Replacements in a minibinder against a Streptomyces DUF3558 domain-containing protein

Target, the DUF3558 domain-containing protein: MQITSSAQPKQHWKVPVAALALFTLASGITACSTASNGETKEYKVPSSLCGTPVSGELLSPFLPPGGSVSSKTDGAAAAGIKRCEITVDEKPALTATTEWREKGERPSDVALDHQRMDMTDHESTGTYLFSGTGAVGRVDGCKNPAFKGDLFTVVETHVDSDDKAAMKKLITAYTEATRNTDNCGAR

Starting binder: PGLDPNSPEYDARLRRYFKIYLKQLLKNNPGITPEEIDENKFKYYKEFKEKYGDQVATESDEELEKLFQ

The two are predicted to dock like this:
Amino acid sequence: MQITSSAQPKQHWKVPVAALALFTLASGITACSTASNGETKEYKVPSSLCGTPVSGELLSPFLPPGGSVSSKTDGAAAAGIKRCEITVDEKPALTATTEWREKGERPSDVALDHQRMDMTDHESTGTYLFSGTGAVGRVDGCKNPAFKGDLFTVVETHVDSDDKAAMKKLITAYTEATRNTDNCGAR
Amino acid sequence: PGLDPNSPEYDARLRRYFKIYLKQLLKNNPGITPEEIDENKFKYYKEFKEKYGDQVATESDEELEKLFQ
């Protein structure tokens, strides 16, 4: 029964092309015929990263066009890692991470573990290390009795970007907002 | 058979062997401090990639481990 056991079972429903592409075309039918510079964001850009407030204006350059957005938390809380993953049209778009590291680690040490941080084309201020596609910040002054080292923020986008200035603004805002979370603890 | 230089697998492998290289550099060069490394890590990474990038793309873990002993 190899002929009938293809990846699609015997349900021969003639479903039109992928709804995601048609959804963007349906909501912007005229946009496809106007030679626009690309698809628009038909979703509301979030104003938080899994509960940590960050303005949507800062996030928008690092999110793709699409019809829907969602976020979920992930991580290894016992290891001091919390991850916020934003998806657009069910595809990973941006990840924001906080992680506790041993005392003495620097943003460049953290960056080596994150592939969207470009180690050859980035800028550093000491507290922040940022490229167009990723950044790391140190959250100064955090005291959490569960962890002995320092808390770091990481942002990584799947959008191809060379805008280091916009990424600097984003990592700075995310790092400042993270200082106000329970994860940071006493300051 | 080499890794694609634009692949995430190659990038991850470069970063892994760069960390090993830095430990060896500090061990073998008492005049270099961890602070010197940290202040110049971008420069050291560029130099590492220029010198070893092709070998990291093509050599086995066993060969690379011998190289950075």
């Amino acid at each position: 029964m190899q002929i009938t056991s293809s990846a699609q079972p015997k349900q021969h429903w003639k479903v039109p092309v992928a709804a995601l592409a048609l959804f963007t075309l349906a909501s912007g039918i005229t946009a496809c015929s106007t030679a626009s510079n690309g698809e628009t964001k038909e979703y509301k850009v979030p104003s938080s990263l899994c509960g940590t407030p960050v303005s949507g204006e800062l996030l928008s350059p690092f999110l793709p066009p699409g019809g829907s957005v969602s976020s979920k938390t992930d991580g290894a809380a016992a290891a001091g890692i919390k991850r916020c993953e934003i998806t657009v049209d069910e595809k990973p778009a941006l990840t924001a991470t906080t992680e506790w590291r041993e005392k003495g680690e620097r943003p460049s040490d953290v960056a080596l573990d994150h592939q969207r941080m470009d180690m050859t084309d980035h800028e550093s201020t000491g507290t922040y290390l940022f490229s167009g596609t990723g950044a790391v910040g140190r959250v100064d002054g955090c005291k959490n009795p569960a962890f002995k080292g320092d808390l770091f923020t990481v942002v990584e986008t799947h959008v191809d970007s060379d805008d280091k200035a916009a990424m600097k603004k984003l990592i700075t805002a995310y790092t400042e907002a993270t200082r106000n979370t329970d994860n940071c603890g006493a300051r | 058979p080499g890794l694609d230089p634009n692949s995430p697998e190659y990038d991850a492998r470069l970063r892994r062997y760069f960390k090993i290289y830095l430990k060896q550099l500090l061990k073998n060069n008492p005049g270099i401090t961890p602070e010197e490394i940290d202040e110049n890590k971008f420069k050291y990474y560029k130099e590492f990639k220029e010198k070893y990038g092709d070998q990291v793309a093509t050599e086995s873990d066993e060969e690379l481990e011998k190289l950075f002993q």

Every structure and every effect on binding described here comes from computation, not measurement.

1. With the starting binder as the template, the best design so far, what does Lys19Arg do? The variant is less likely to bind, by the model. In the binder's first helix, Lys19 lies against target Leu112 and forms a salt bridge with target Asp113. Arginine keeps the charge but yields no reliable complex, so its larger, flatter tip may fit poorly.

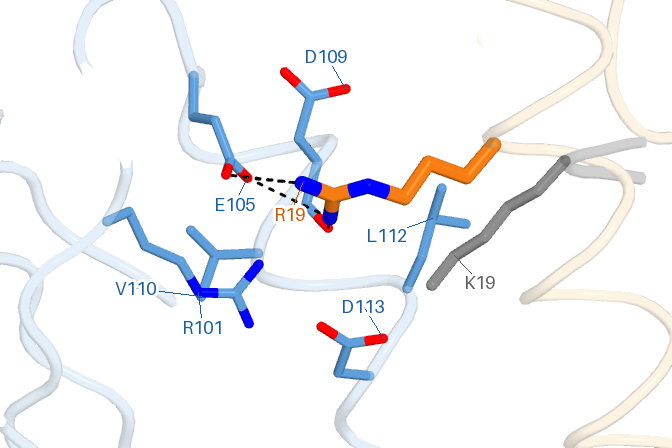
Lys19Arg near target Leu112 and Asp113, with the old side chain gray, the new one orange and target residues blue. Here and below, any dashes link polar atoms that lie close in one sampled model; the discussion ignores those that don't recur across predictions.

2. How does Lys19Ile + Tyr45Ile fare? The calculation disfavors it, and its placement is uncertain. Isoleucine cannot pair with target Asp113, and in the binder's second helix it replaces the ring that rests on target Met119 and Thr120. Either loss could matter.

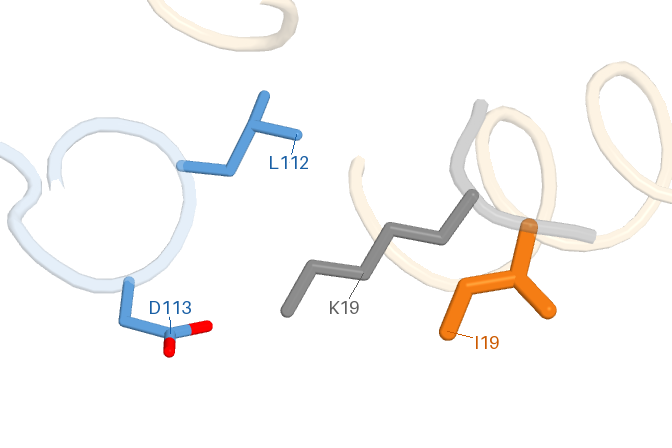
Lys19Ile overlaid on the template's pose, with target Leu112 and Asp113.

3. What follows from Phe18Leu + Phe42Trp? Binding becomes less likely, by the model. Binder Phe18, in the first helix, touches target Leu112, while Phe42, in the second, meets target Met119 and His122. One nonpolar side chain shrinks and the other grows, but without a dependable structure this variant cannot separate their effects.

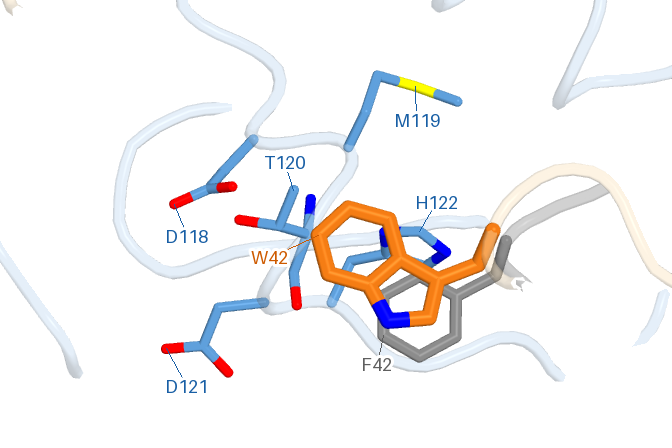
Phe42Trp overlaid on the template's pose, near target Met119 and His122.

4. What about Pro8Thr + Phe18Ile? This pair is disfavored by the calculation, which finds no convincing arrangement. Binder Pro8, early in the first helix, hydrogen-bonds through its backbone to target Gln115. Threonine may loosen that backbone, and isoleucine may cover target Leu112 less well than a ring.

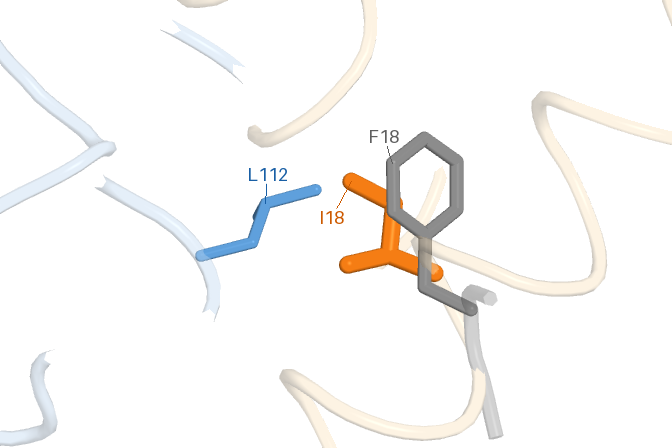
Phe18Ile beside target Leu112.

5. Does Arg15Lys change the prospects? By the model, the variant is less likely to bind. From the binder's first helix, Arg15 hydrogen-bonds to the backbone of target Ala111, His114 and Met117 and leans on Leu112. Lysine gives no trustworthy fit, suggesting that arginine's broad array of hydrogen-bond donors matters beyond its charge.

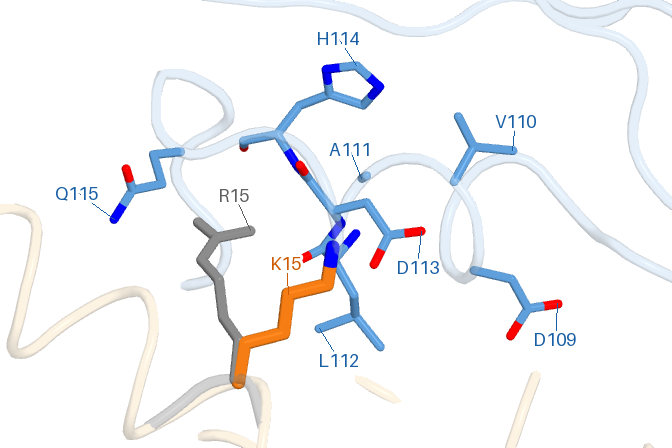
Arg15Lys overlaid on the template's pose, near target Ala111, Leu112 and His114.

6. Where does Asp11Tyr + Arg15Gln lead? It leads to a variant the calculation disfavors and cannot place securely. Binder Asp11, also in the first helix, only grazes target Gln115. Shorter, neutral glutamine probably cannot reproduce the arginine's bonds to the target backbone, though the bulky tyrosine may contribute.

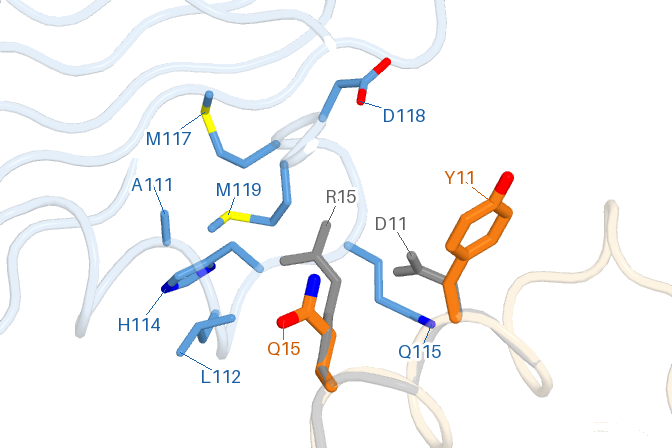
Asp11Tyr + Arg15Gln overlaid on the template's pose, near target Ala111, His114, Gln115 and Met117.

7. What is the effect of Asp11Ala + Phe42Met? The model rates binding less likely and settles on no clear geometry. Alanine drops a polar group near target Gln115, and methionine puts a flexible chain where a ring met target Met119 and His122. Neither can be blamed alone.

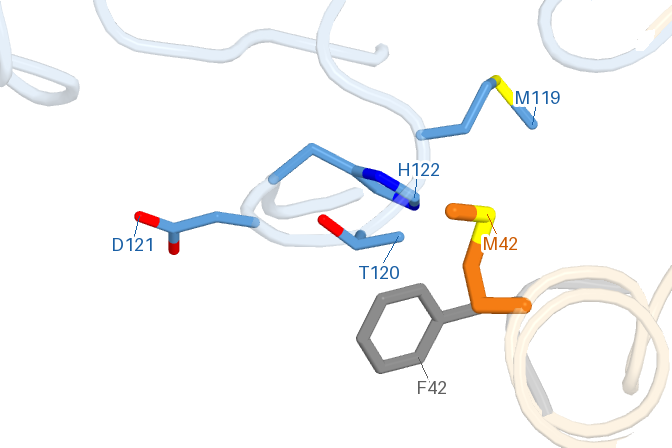
Phe42Met overlaid on the template's pose, near target Met119 and His122.

8. And Phe42Met + Tyr45Arg? The calculation disfavors this combination, leaving its binding mode unresolved. Both binder rings around target Met119 disappear, and arginine brings a charge to where tyrosine covered that nonpolar side chain, which may be costly.

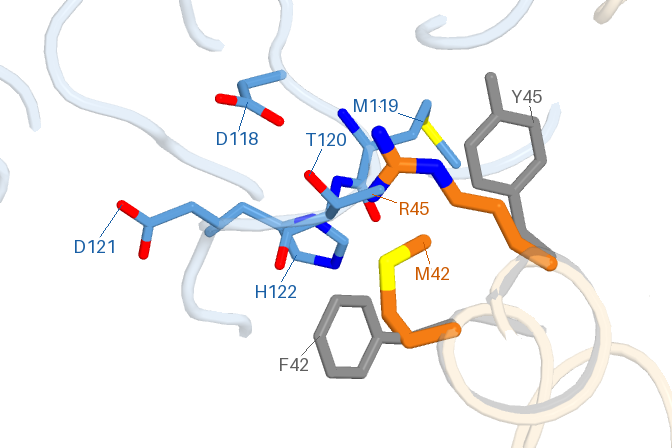
Phe42Met + Tyr45Arg overlaid on the template's pose, near target Met119, Thr120 and His122.

9. What does Phe42Trp do alone? The variant is about as likely to bind as the template, by the model, and is not kept. Tryptophan retains target His122 but leaves Met119, which binder Lys41 now touches. That tolerance suggests Phe18Leu, alone or in combination, was the problem in variant 3.

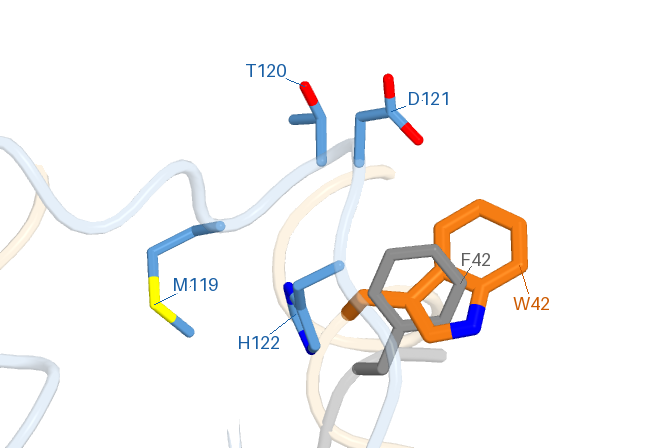
Phe42Trp beside target Met119, Thr120 and His122.

10. How does Phe42Asn compare? It is disfavored by the calculation. The ring's packing against target Met119 and His122 gives way to no credible complex. A polar amide may suit this spot poorly, but no contacts are available to confirm that.

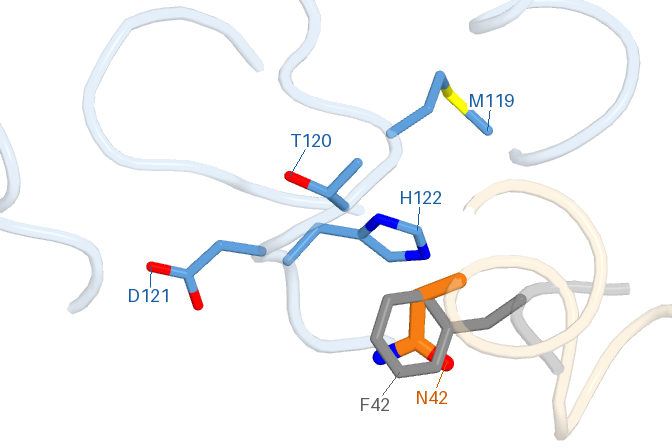
Phe42Asn beside target Met119, Thr120 and His122.

11. What happens with Tyr45Thr? The chance of binding falls, by the model, and the docking is unreliable. Threonine is probably too short to cover target Met119 and Thr120 as tyrosine does. This lone replacement points to a need for the ring at binder position 45.

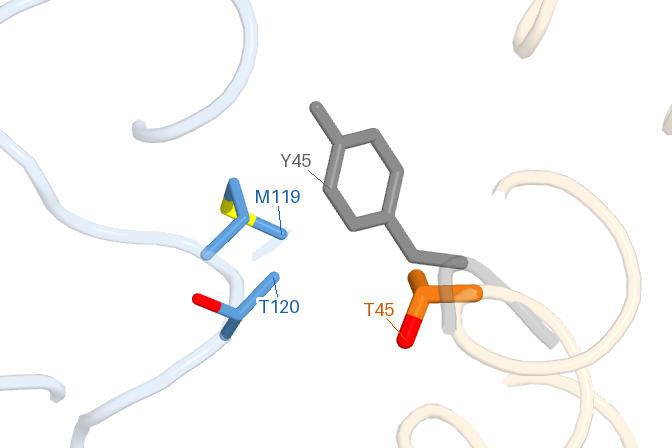
Tyr45Thr overlaid on the template's pose, with target Met119 and Thr120.

12. How is Asp38Thr + Phe42Gln judged? The calculation disfavors it and offers no firm structure. Binder Asp38, in the second helix, forms a salt bridge with target Arg106 but sits near the like-charged Asp109. Threonine removes attraction and repulsion together, while glutamine removes the ring beside target Met119, so the cause stays open.

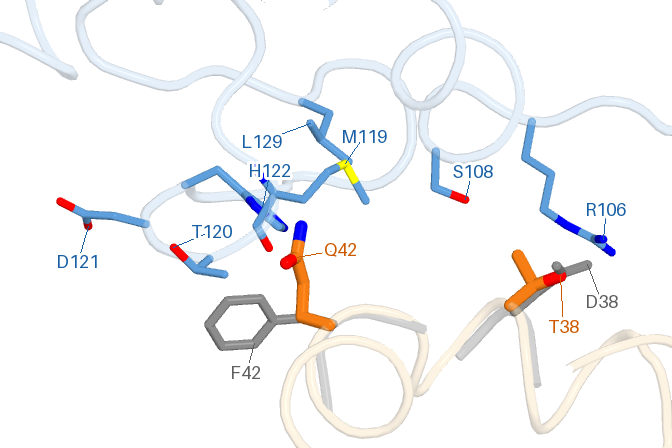
Asp38Thr + Phe42Gln overlaid on the template's pose, near target Arg106, Met119 and His122.

13. What comes of Phe42Ser + Lys46Leu? This variant is more likely to bind, by the model, and becomes the template. Serine touches target Thr120 instead of Met119 and His122. One helical turn along, leucine packs against Thr120, which lysine only brushed, and binder Arg15 gains contact with target Gln115. A small residue may let the helix settle differently, but neither replacement is tested alone.

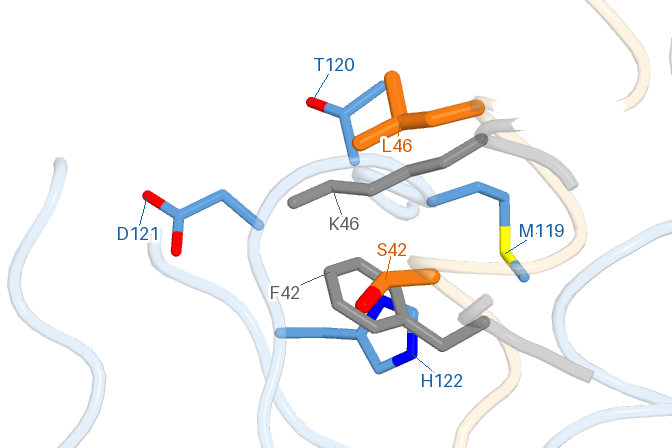
Phe42Ser + Lys46Leu near target Met119, Thr120 and His122.

14. On this template, what does Ser42Ile do? The calculation strongly disfavors it. Serine sits against target Thr120, whereas isoleucine produces no dependable fit. Its branched bulk may crowd the new arrangement, even though the starting binder accommodated large rings here.

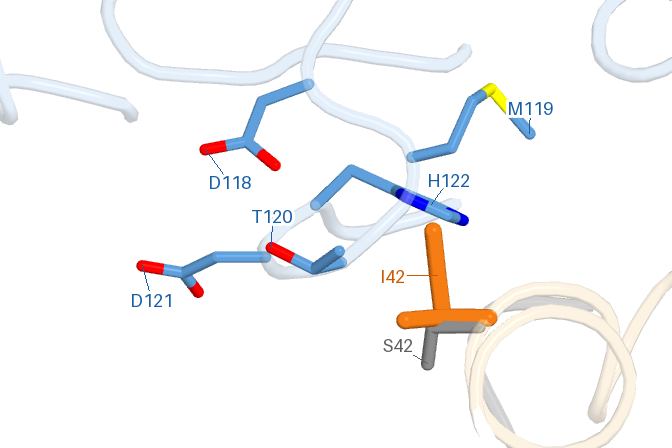
Ser42Ile overlaid on the template's pose, near target Met119, Thr120 and His122.

15. What results from Pro8Lys + Tyr45Ala? Binding is far less likely, by the model, with no well-defined complex. Alanine strips away the ring covering target Met119 and Thr120, a loss consistent with variant 11. Lysine may also disturb the backbone bond to target Gln115.

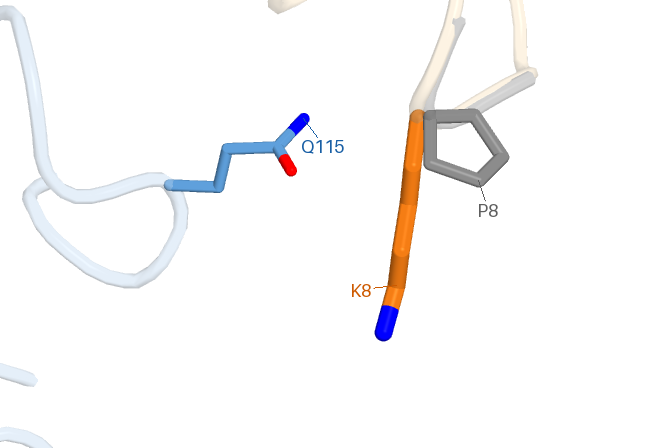
Pro8Lys overlaid on the template's pose, with target Gln115.

16. How does Asp38Asn + Ser42Ala turn out? It is heavily disfavored by the calculation and cannot be positioned with confidence. In this template, binder Asp38 both pairs with target Arg106 and hydrogen-bonds to Ser108. Asparagine keeps the shape but loses the charge, a plausible cause, although alanine also removes a hydroxyl beside target Thr120.

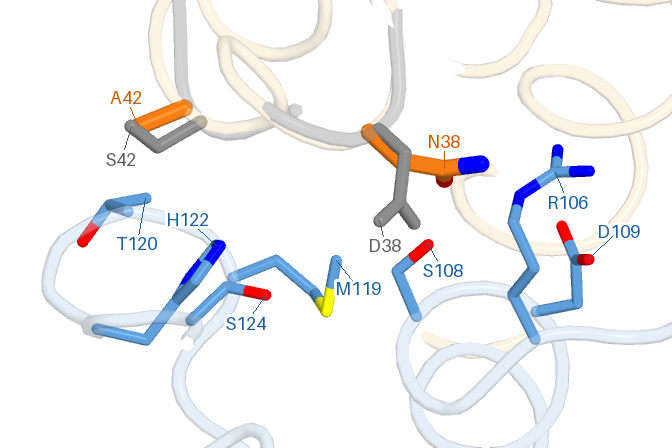
Asp38Asn + Ser42Ala overlaid on the template's pose, near target Arg106, Ser108 and Thr120.

17. What does Lys41Leu bring? The variant is much more likely to bind, by the model, and takes over as the template. In the binder's second helix, Lys41 has a hydrogen bond to target Ser108 and a salt bridge to Asp109. Leucine gives up both, keeps the packing on Ser108 and His122, and adds Met119. Burying nonpolar surface here seems worth more than those polar bonds. Binder Arg15 also reaches target Met119, while binder Lys19 gains a hydrogen bond to the target's Asp109 backbone, despite approaching its positively charged Arg101.

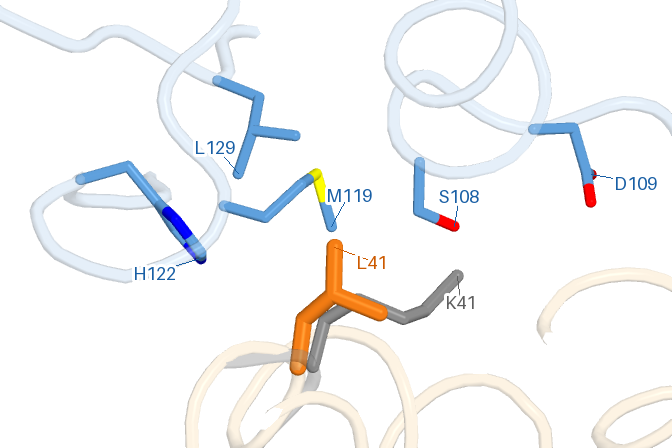
Lys41Leu near target Ser108, Asp109, Met119 and His122.

18. What difference does Pro8Val + Asp11Asn make? The calculation shows no real preference, so the template stays. Valine packs against target Gln115 in place of proline's backbone bond, and asparagine preserves the hydrogen bond that Asp11 now makes to Gln115. Binder Arg15 loses its bond to target Ala111 and its contact with Met119, at no evident net cost.

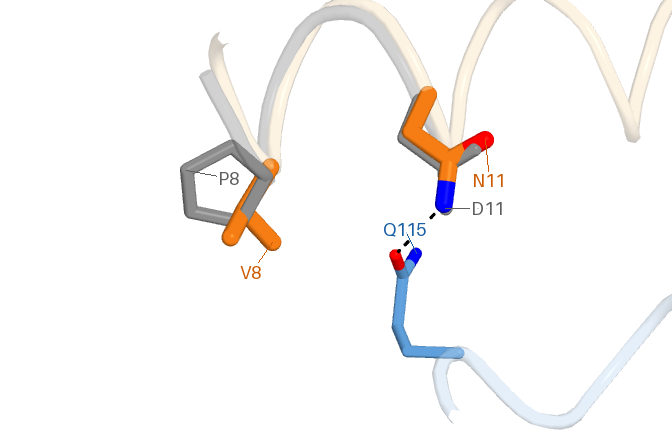
Pro8Val + Asp11Asn beside target Gln115.

The best design overall is variant 17, which carries Lys41Leu + Phe42Ser + Lys46Leu. It has a confidently modelled interface and is far more likely to bind than the starting binder, by the model.

Final binder: PGLDPNSPEYDARLRRYFKIYLKQLLKNNPGITPEEIDENLSKYYLEFKEKYGDQVATESDEELEKLFQ

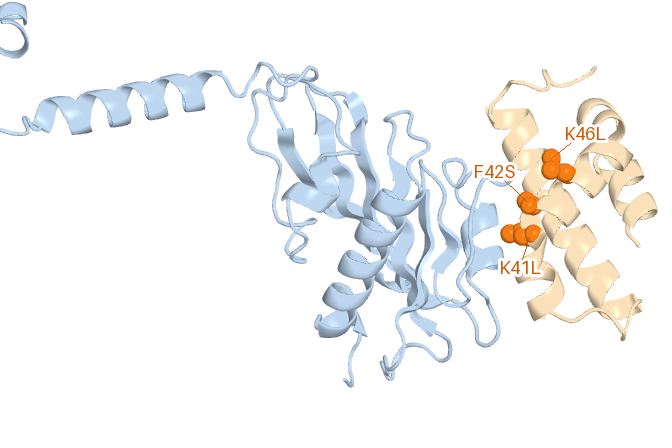
The final complex, with the target pale blue, the binder pale orange and side chains that differ from the start as orange spheres.

On the binder's first helix, the predictions favor Arg15 for bonding to the target backbone at Ala111, His114 and Met117, and Lys19 for pairing with target Asp113. Swapping lysine and arginine is disfavored at both positions. Phe18 against target Leu112 appears worth keeping, though it is never replaced alone. Binder positions 8 and 11 tolerate at least one other pair of side chains beside target Gln115.

On the second helix, the predictions favor nonpolar cover for target Met119, from leucine at 41 and the tyrosine ring at 45. They also support an acid at 38 facing target Arg106, although that evidence comes from paired replacements. Serine at 42 is favored together with leucine at 46, but Leu46 is not among the final design's main contacts, so its role is uncertain. The calculations argue against a short side chain at 45, asparagine at 42 in the starting binder or isoleucine there alongside Leu46, and keeping lysine at 41 merely for its salt bridge.